# Mutating a minibinder against a DUF4265 domain-containing protein

A methionine, its flexible nonpolar side chain projecting from a β-strand, distinguishes a site on the DUF4265 domain-containing protein of Corynebacterium nuruki. A helical minibinder of 65 residues was designed against this site and then mutated. All structures and binding effects described here came from computation rather than measurement.

Target sequence: MQNSGHDSTATTVTVPVDGIPGVGSETLAASCLGGARFVVRSVPCAATDVALGDIVECVTVDGRPHLDRVLVRGGGSTLRIAVEDDDPLVYRRIVEGLTAAGCAVEAVGARMLAVGVPADAPREGLDLLVDQWREGGSVLVAPGYTHPGTTGK

Starting binder sequence: MIIEYLKRRAKENGLEGLMSPWLDLLEELFERRLSSSDEDSEDAEEEIEKIFLEFLEYVEEKFKQ

The predicted pose of the binder on its target:
Amino acid sequence: MQNSGHDSTATTVTVPVDGIPGVGSETLAASCLGGARFVVRSVPCAATDVALGDIVECVTVDGRPHLDRVLVRGGGSTLRIAVEDDDPLVYRRIVEGLTAAGCAVEAVGARMLAVGVPADAPREGLDLLVDQWREGGSVLVAPGYTHPGTTGK
Amino acid sequence: MIIEYLKRRAKENGLEGLMSPWLDLLEELFERRLSSSDEDSEDAEEEIEKIFLEFLEYVEEKFKQ
């Protein structure tokens, strides 16, 4: 994005996708912190053990960083949301509501969202909003990575 | 049926694991749409199949080598 003076630490990291042996990997945007350490800068679509904002340690495989372990949890969580209502105004309101609550939102196909919930999200308001959509039949929600202590106070 | 075809296509391309966390959500969506007493089941099936196809195409493009 930045053409001059921009930090050359922007890169990607490769993380394994859980759940199926021999399946593949997901590439996440990342910022290099120096050495083998990176901050995750995009919402995991399929990976379940890492979240936006986590600091990870990687090993180099074929010249690319691959996740070895999470060093520091950033406090973020991931939600997977399917929008049940086919009204495009409902879809837009859901995306806008999540964004206003501070979430990072990535469209996954037509009516599915990968949602990065930051550690400092206003969780009482966000949880209430998501519950209202779910009870109203507008969305189905499944967790991705859930940061301990943020939802089970 | 097209959903079986899409699952086979994903498996053949090594994408099953990438799709797996979303497949349960999509199947639940499908079940809810079909159990609606007032909903035309053929229209619901077509909508869900379109969502599956668009999801698979998204995964293929995003993880294209």

The binder's second helix laid Trp22, Leu25 and Leu26 across a surface formed by target Arg80, Val108, Met112 and Leu140, with Trp22 also hydrogen-bonding to the backbone of target Cys45. Its third helix ran alongside target Val108 to Arg111. All mutations were in the binder, and each mutant was made from, and compared with, the best design so far, called the baseline.

## L26F/L29M

The bottom line on L26F/L29M was improved predicted binding. Phe26 kept the leucine's contact with target Met112. Leu29 had rested only against target Glu84, whereas the longer Met29 also reached Met112 and Leu140, and nearby binder Arg33 traded a backbone hydrogen bond for a salt bridge with Glu84. Fuller coverage of the nonpolar surface probably helped, although neither mutation was tested alone. This mutant became the baseline.

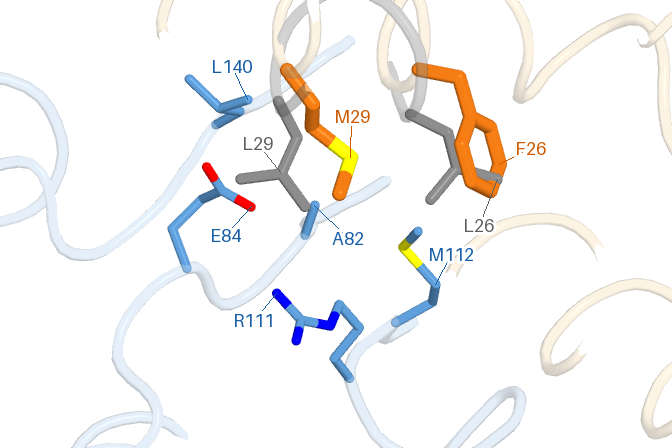
L29M and L26F near target Glu84, Met112 and Leu140, with old side chains in gray, new ones in orange and target residues in blue. These views use one predicted model apiece and draw its polar contacts as dashes; the text goes by what most predictions agree on, which may be fewer bonds.

## L25P/F26N/R33W

The L25P/F26N/R33W mutant was predicted to bind far more loosely than the baseline, and could not be placed reliably on the target. Leu25 had lain against target Arg80 and Leu140 to Ala142, Phe26 against Met112, and Arg33 had paired with Glu84. Proline tends to disrupt a helix, asparagine is a poor partner for methionine, and tryptophan cannot form a salt bridge, so any of the three might have contributed.

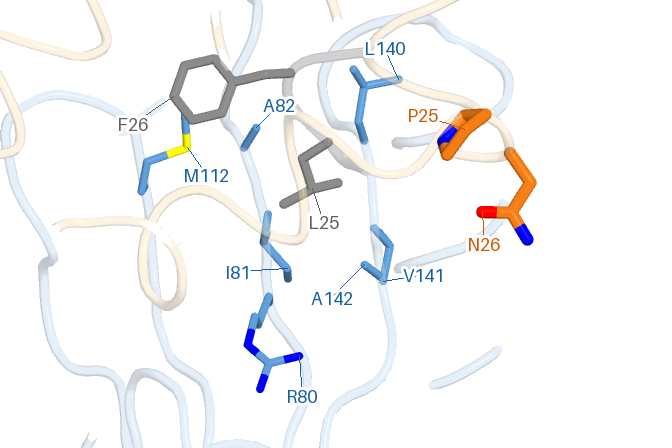
L25P and F26N overlaid on the baseline pose, near target Arg80, Met112 and Leu140.

## L25D/I51L/K62Y

With L25D/I51L/K62Y, predicted binding came out much weaker, again without a dependable bound structure. Ile51 had leaned on target Arg111, and Lys62 had only grazed target Ala107. The likeliest culprit was Asp25, which put a charge where leucine had covered a largely nonpolar patch. Stripping water from a carboxylate is costly.

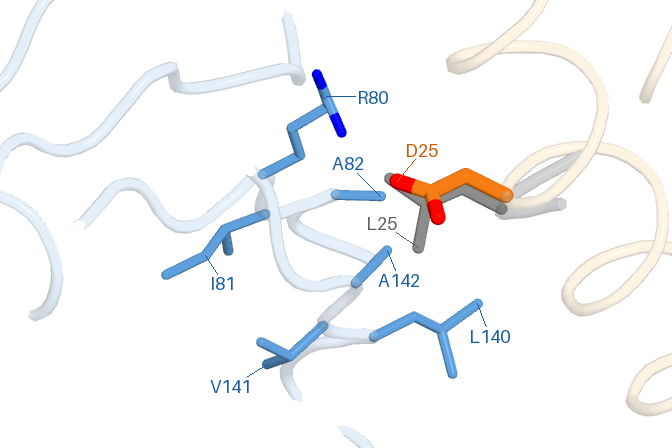
L25D overlaid on the baseline pose, among target Arg80, Ile81, Leu140 and Ala142.

## L18Q/E28Q/E60T

The L18Q/E28Q/E60T mutant's predicted grip on the target was tighter than before. Leu18 had touched target Val17, whereas Gln18 met Ala46 and hydrogen-bonded to the backbone of Ser25. Gln28 preserved the glutamate's contact with target Leu140 and added a hydrogen bond to the backbone of Val141. Position 60 had no lasting contact in either form. Glutamine, unlike leucine or glutamate, can donate hydrogen bonds, which may explain why it suited these stretches of exposed backbone. All three mutations entered the baseline.

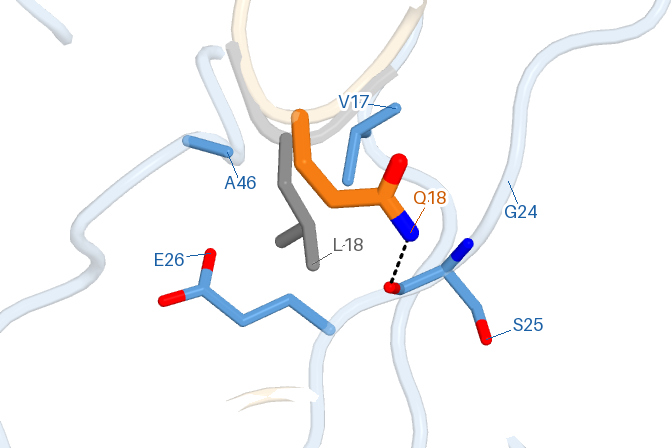
L18Q beside target Val17, Ser25 and Ala46.

## F55L/V59F/K62R

When F55L/V59F/K62R was examined, it enhanced computed binding. Leu55 largely gave up the phenylalanine's contacts with target Val108 and Met112, but Phe59, one turn along, reached Val108 where valine had made no stable contact. Arg62 exchanged the lysine's contact with target Cys45 for a salt bridge to Glu26, and binder Glu54 gained one to target Arg111. The relocated ring and the new ion pairs may have shared the credit. All three mutations were carried forward.

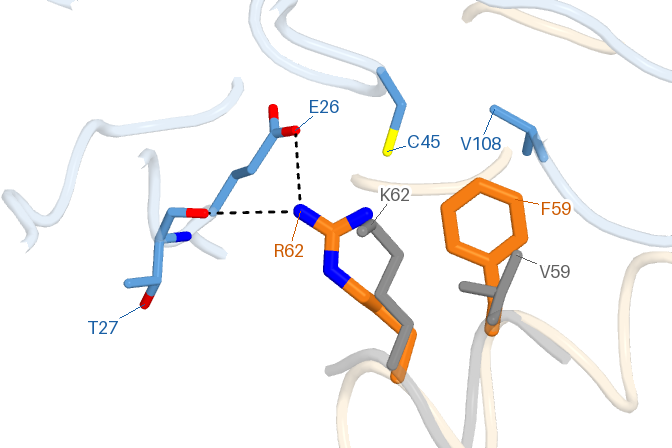
K62R and V59F facing target Glu26, Cys45 and Val108.

## E16R/R33Q/F59H

For E16R/R33Q/F59H, the result was much poorer predicted binding. Position 16 stayed clear of the target. Gln33 lost the salt bridge to target Glu84, and the more polar His59 left Val108 and only brushed Cys45. The ion pairs of binder Glu54 and Arg62 also disappeared, although binder Glu47 picked up target Arg111. Both helices thus appeared to lose useful contacts.

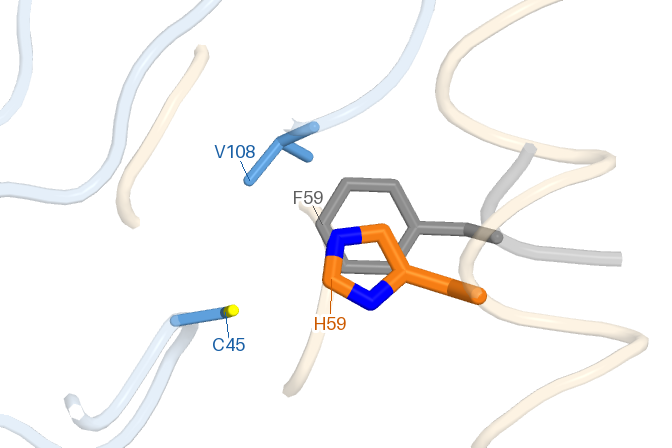
F59H near target Cys45 and Val108.

## Q18L/W22E

The Q18L/W22E mutant was predicted to be a far looser binder, with no credible placement on the target. Q18L removed the donor to the backbone of target Ser25, but merely restored a leucine that earlier designs had accommodated. W22E was therefore the stronger suspect. Tryptophan had hydrogen-bonded to the backbone of target Cys45 while contacting Arg80, Val108 and Met112, and glutamate offered neither its donor group nor its broad nonpolar face.

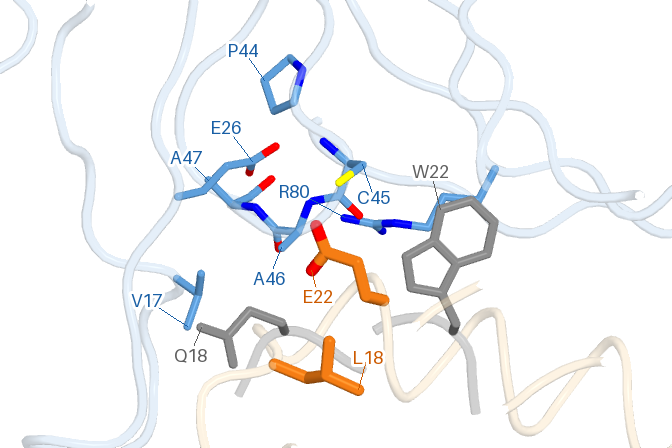
W22E and Q18L overlaid on the baseline pose, near target Val17, Cys45, Ala46 and Arg80.

## I51K/E54R/Y58Q

With I51K/E54R/Y58Q, modelled binding fell far below the baseline. Ile51 and Glu54 had engaged target Arg111, through packing and a salt bridge respectively, whereas Lys51 only skimmed Glu84 and Arg54 only skimmed Ala110. Gln58 retained little of the tyrosine's contact with target Val108 and Gly109. Placing two positive charges near an arginine while removing an aromatic ring plausibly loosened the third helix, and binder Arg62 lost its salt bridge too.

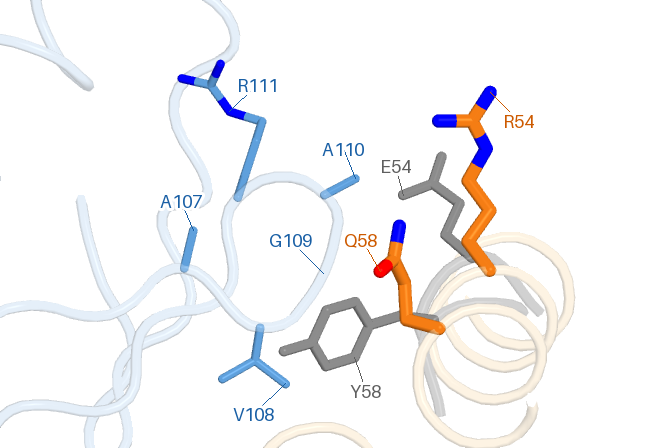
Y58Q and E54R along target Val108, Gly109, Ala110 and Arg111.

## E16L/I51D/F59A

The predicted grip of E16L/I51D/F59A was much looser than the baseline's. Leu16 remained away from the target, and Ala59 was too short to replace the ring against target Val108. Asp51 kept contact with target Arg111 and formed a salt bridge to it, but binder Glu54 lost its own, so one ion pair simply replaced another. Binder Gln28 also lost its hydrogen bond. Reduced nonpolar contact was a reasonable explanation.

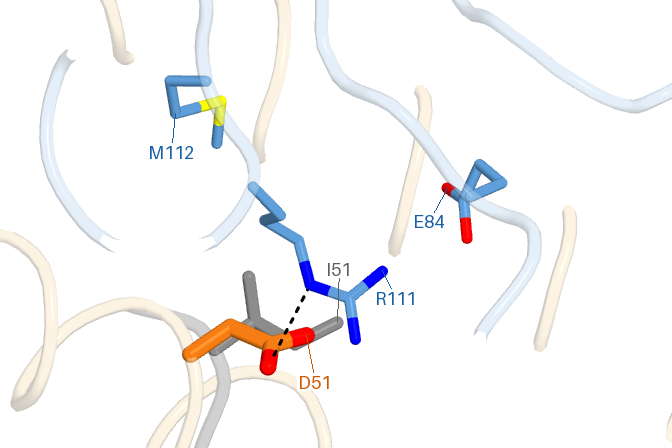
I51D near target Glu84, Arg111 and Met112.

## G17L/R33F

On examination, G17L/R33F sharply diminished predicted binding. Gly17 had lightly touched target Val17 and Val23, while the bulkier Leu17 met target Pro21, and neighboring binder Gln18 lost its hydrogen bond to target Ser25. Phe33 gave up the salt bridge with target Glu84 and found no replacement. The added nonpolar contact apparently could not offset these polar losses.

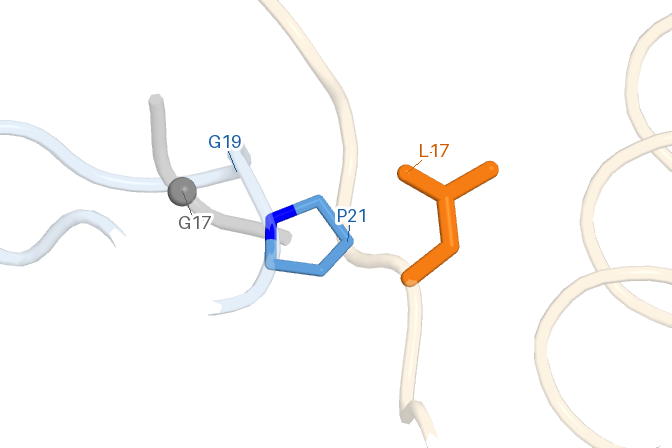
G17L near target Gly19 and Pro21, with the old binder overlaid on the new pose.

## E16Q/E54T/F63S

The net result of E16Q/E54T/F63S was essentially unchanged predicted binding. Gln16 stayed off the interface. Thr54 lost the salt bridge to target Arg111 but settled against Gly109 and Ala110, hydrogen-bonding to the latter's backbone. Ser63 abandoned the phenylalanine's contacts with target Glu26 and Cys45. Gains and losses may have cancelled, suggesting that neither Glu54 nor Phe63 was indispensable. The baseline was retained.

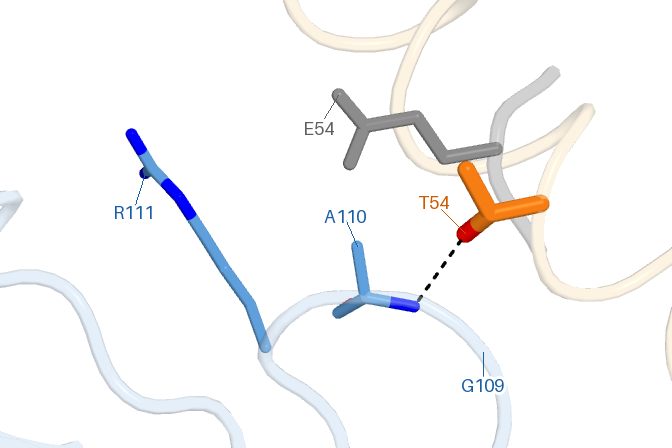
E54T beside target Gly109, Ala110 and Arg111.

## E54Y/F63T

The E54Y/F63T mutant was computed to bind more loosely than the baseline. Tyr54 also traded the bridge to target Arg111 for contact with Gly109 and Ala110, but without threonine's hydrogen bond, and Thr63 no longer reached target Glu26 or Cys45. Binder Arg62 lost its salt bridge, and binder Tyr58 drew away from target Gly109. The losses seemed less well compensated than in the preceding mutant.

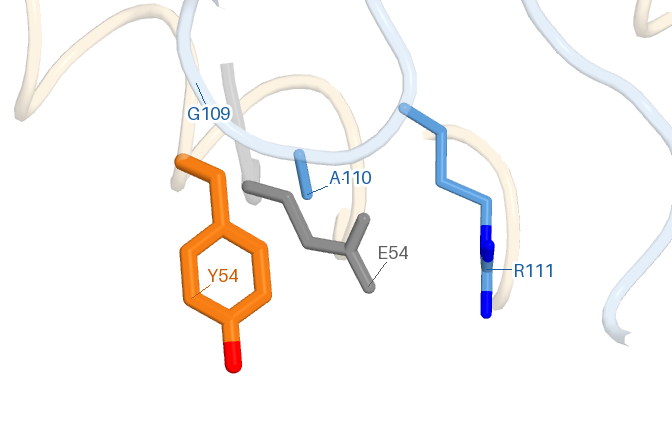
E54Y beside target Gly109, Ala110 and Arg111.

## D24V/I51D

With D24V/I51D, predicted binding came out weaker than for the baseline. Val24 lost the aspartate's contact with target Ala142. Asp51 again added a salt bridge to target Arg111, and again the mutant fared worse. Isoleucine may suit the arginine's hydrocarbon stem better, but D24V and small contact shifts along the second helix prevented a firm assignment.

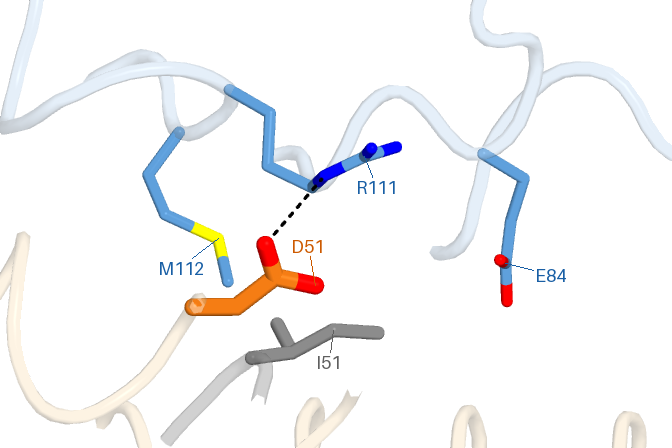
I51D near target Glu84, Arg111 and Met112.

## W22Y/R33Y

The W22Y/R33Y mutant held the target less tightly in the prediction. Tyr22 reproduced the tryptophan's hydrogen bond to target Cys45 and its contacts with Arg80, Val108 and Met112. Tyr33 forfeited the salt bridge and scarcely reached target Glu84. That lost ion pair was the clearest difference, although the smaller ring at position 22 might also have mattered.

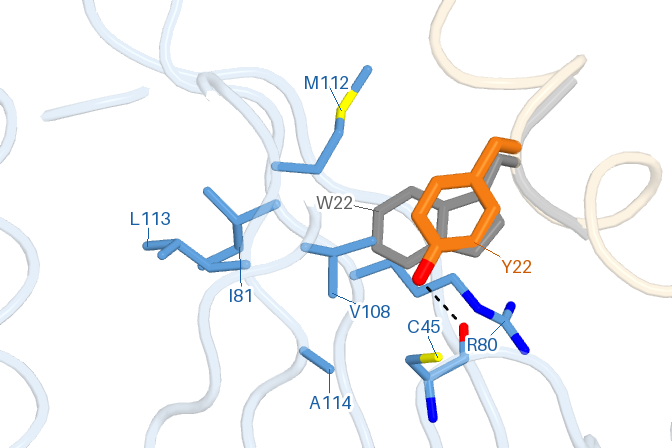
W22Y among target Cys45, Arg80, Val108 and Met112.

## L25N/E54W/R62M

When L25N/E54W/R62M was examined, predicted binding was greatly diminished and no trustworthy complex emerged. The mutations removed the charges that had paired Glu54 with target Arg111 and Arg62 with target Glu26. They also put a polar amide where Leu25 had contacted target Arg80, Ile81 and Leu140 to Ala142. Every mutant lacking this leucine had lost its defined pose, which implicated Asn25 without isolating it.

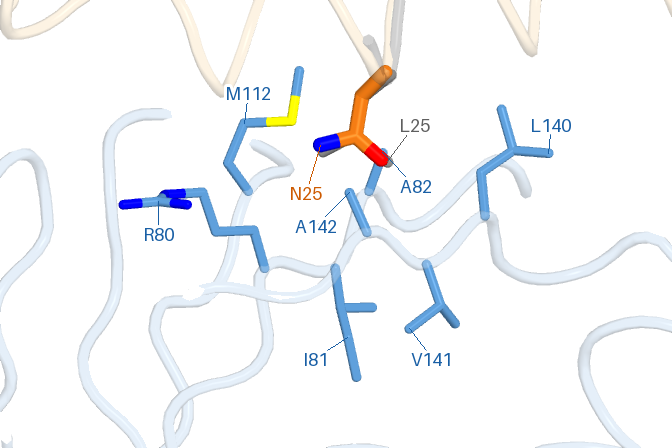
L25N overlaid on the baseline pose, among target Arg80, Ile81, Leu140 and Ala142.

## P21Y/I51Q/R62H

The bottom line on P21Y/I51Q/R62H was far poorer predicted binding. Tyr21 kept the proline's contacts with target Thr48 and Arg80 but lost Ala46. Gln51 replaced packing against target Arg111 with a hydrogen bond, and His62 lost the bridge to target Glu26. Binder Trp22 and Leu25 also shed contacts, suggesting that the bulky tyrosine had unseated the second helix.

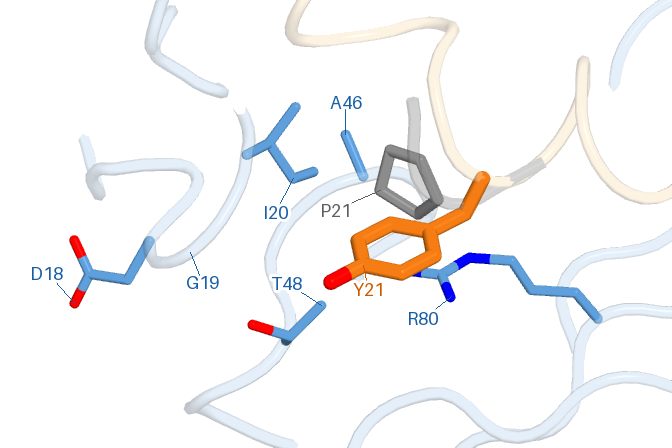
P21Y near target Ala46, Thr48 and Arg80.

## The best design

The best design combined L26F/L29M, L18Q/E28Q/E60T and F55L/V59F/K62R. It was predicted to bind far better than the starting binder, through a confidently modelled interface.

Final binder sequence: MIIEYLKRRAKENGLEGQMSPWLDLFEQMFERRLSSSDEDSEDAEEEIEKIFLELLEYFTERFKQ

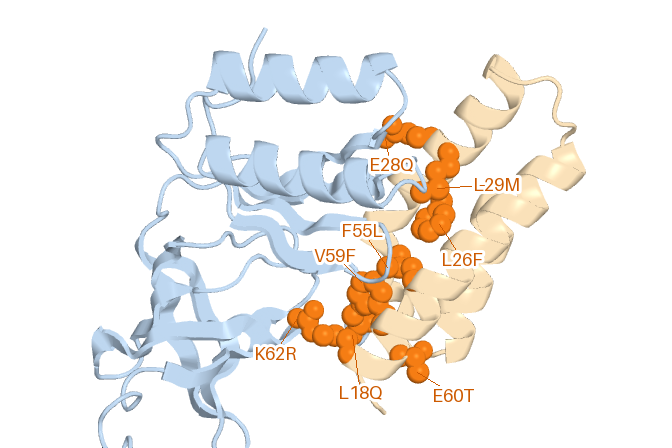
The whole final complex, with the target in pale blue, the binder in pale orange and side chains that differ from the start as orange spheres.

## What the target wants from a binder

The predictions favored a nonpolar center: Trp22, combining a large ring with a hydrogen bond to target Cys45; Leu25 against target Arg80 and Leu140; and Phe26 and Met29 over target Met112. On the third helix, they favored aromatic residues at 58 and 59 against target Val108, and isoleucine at 51 beside Arg111.

Around this center, they favored glutamines at 18 and 28 for hydrogen bonds to the target backbone, and arginines at 32, 33 and 62, the first two facing target Glu84 and the last Glu26. Position 54 accommodated glutamate or threonine, each with a polar partner.

The predictions argued against proline or polar residues at 25, glutamate at 22, charged or polar residues at 51, small or polar residues at 59, bulk at 17 or 21, and removing the charge at 33. Because mutations always came in groups, these preferences remain inferences, strongest where several mutants agreed.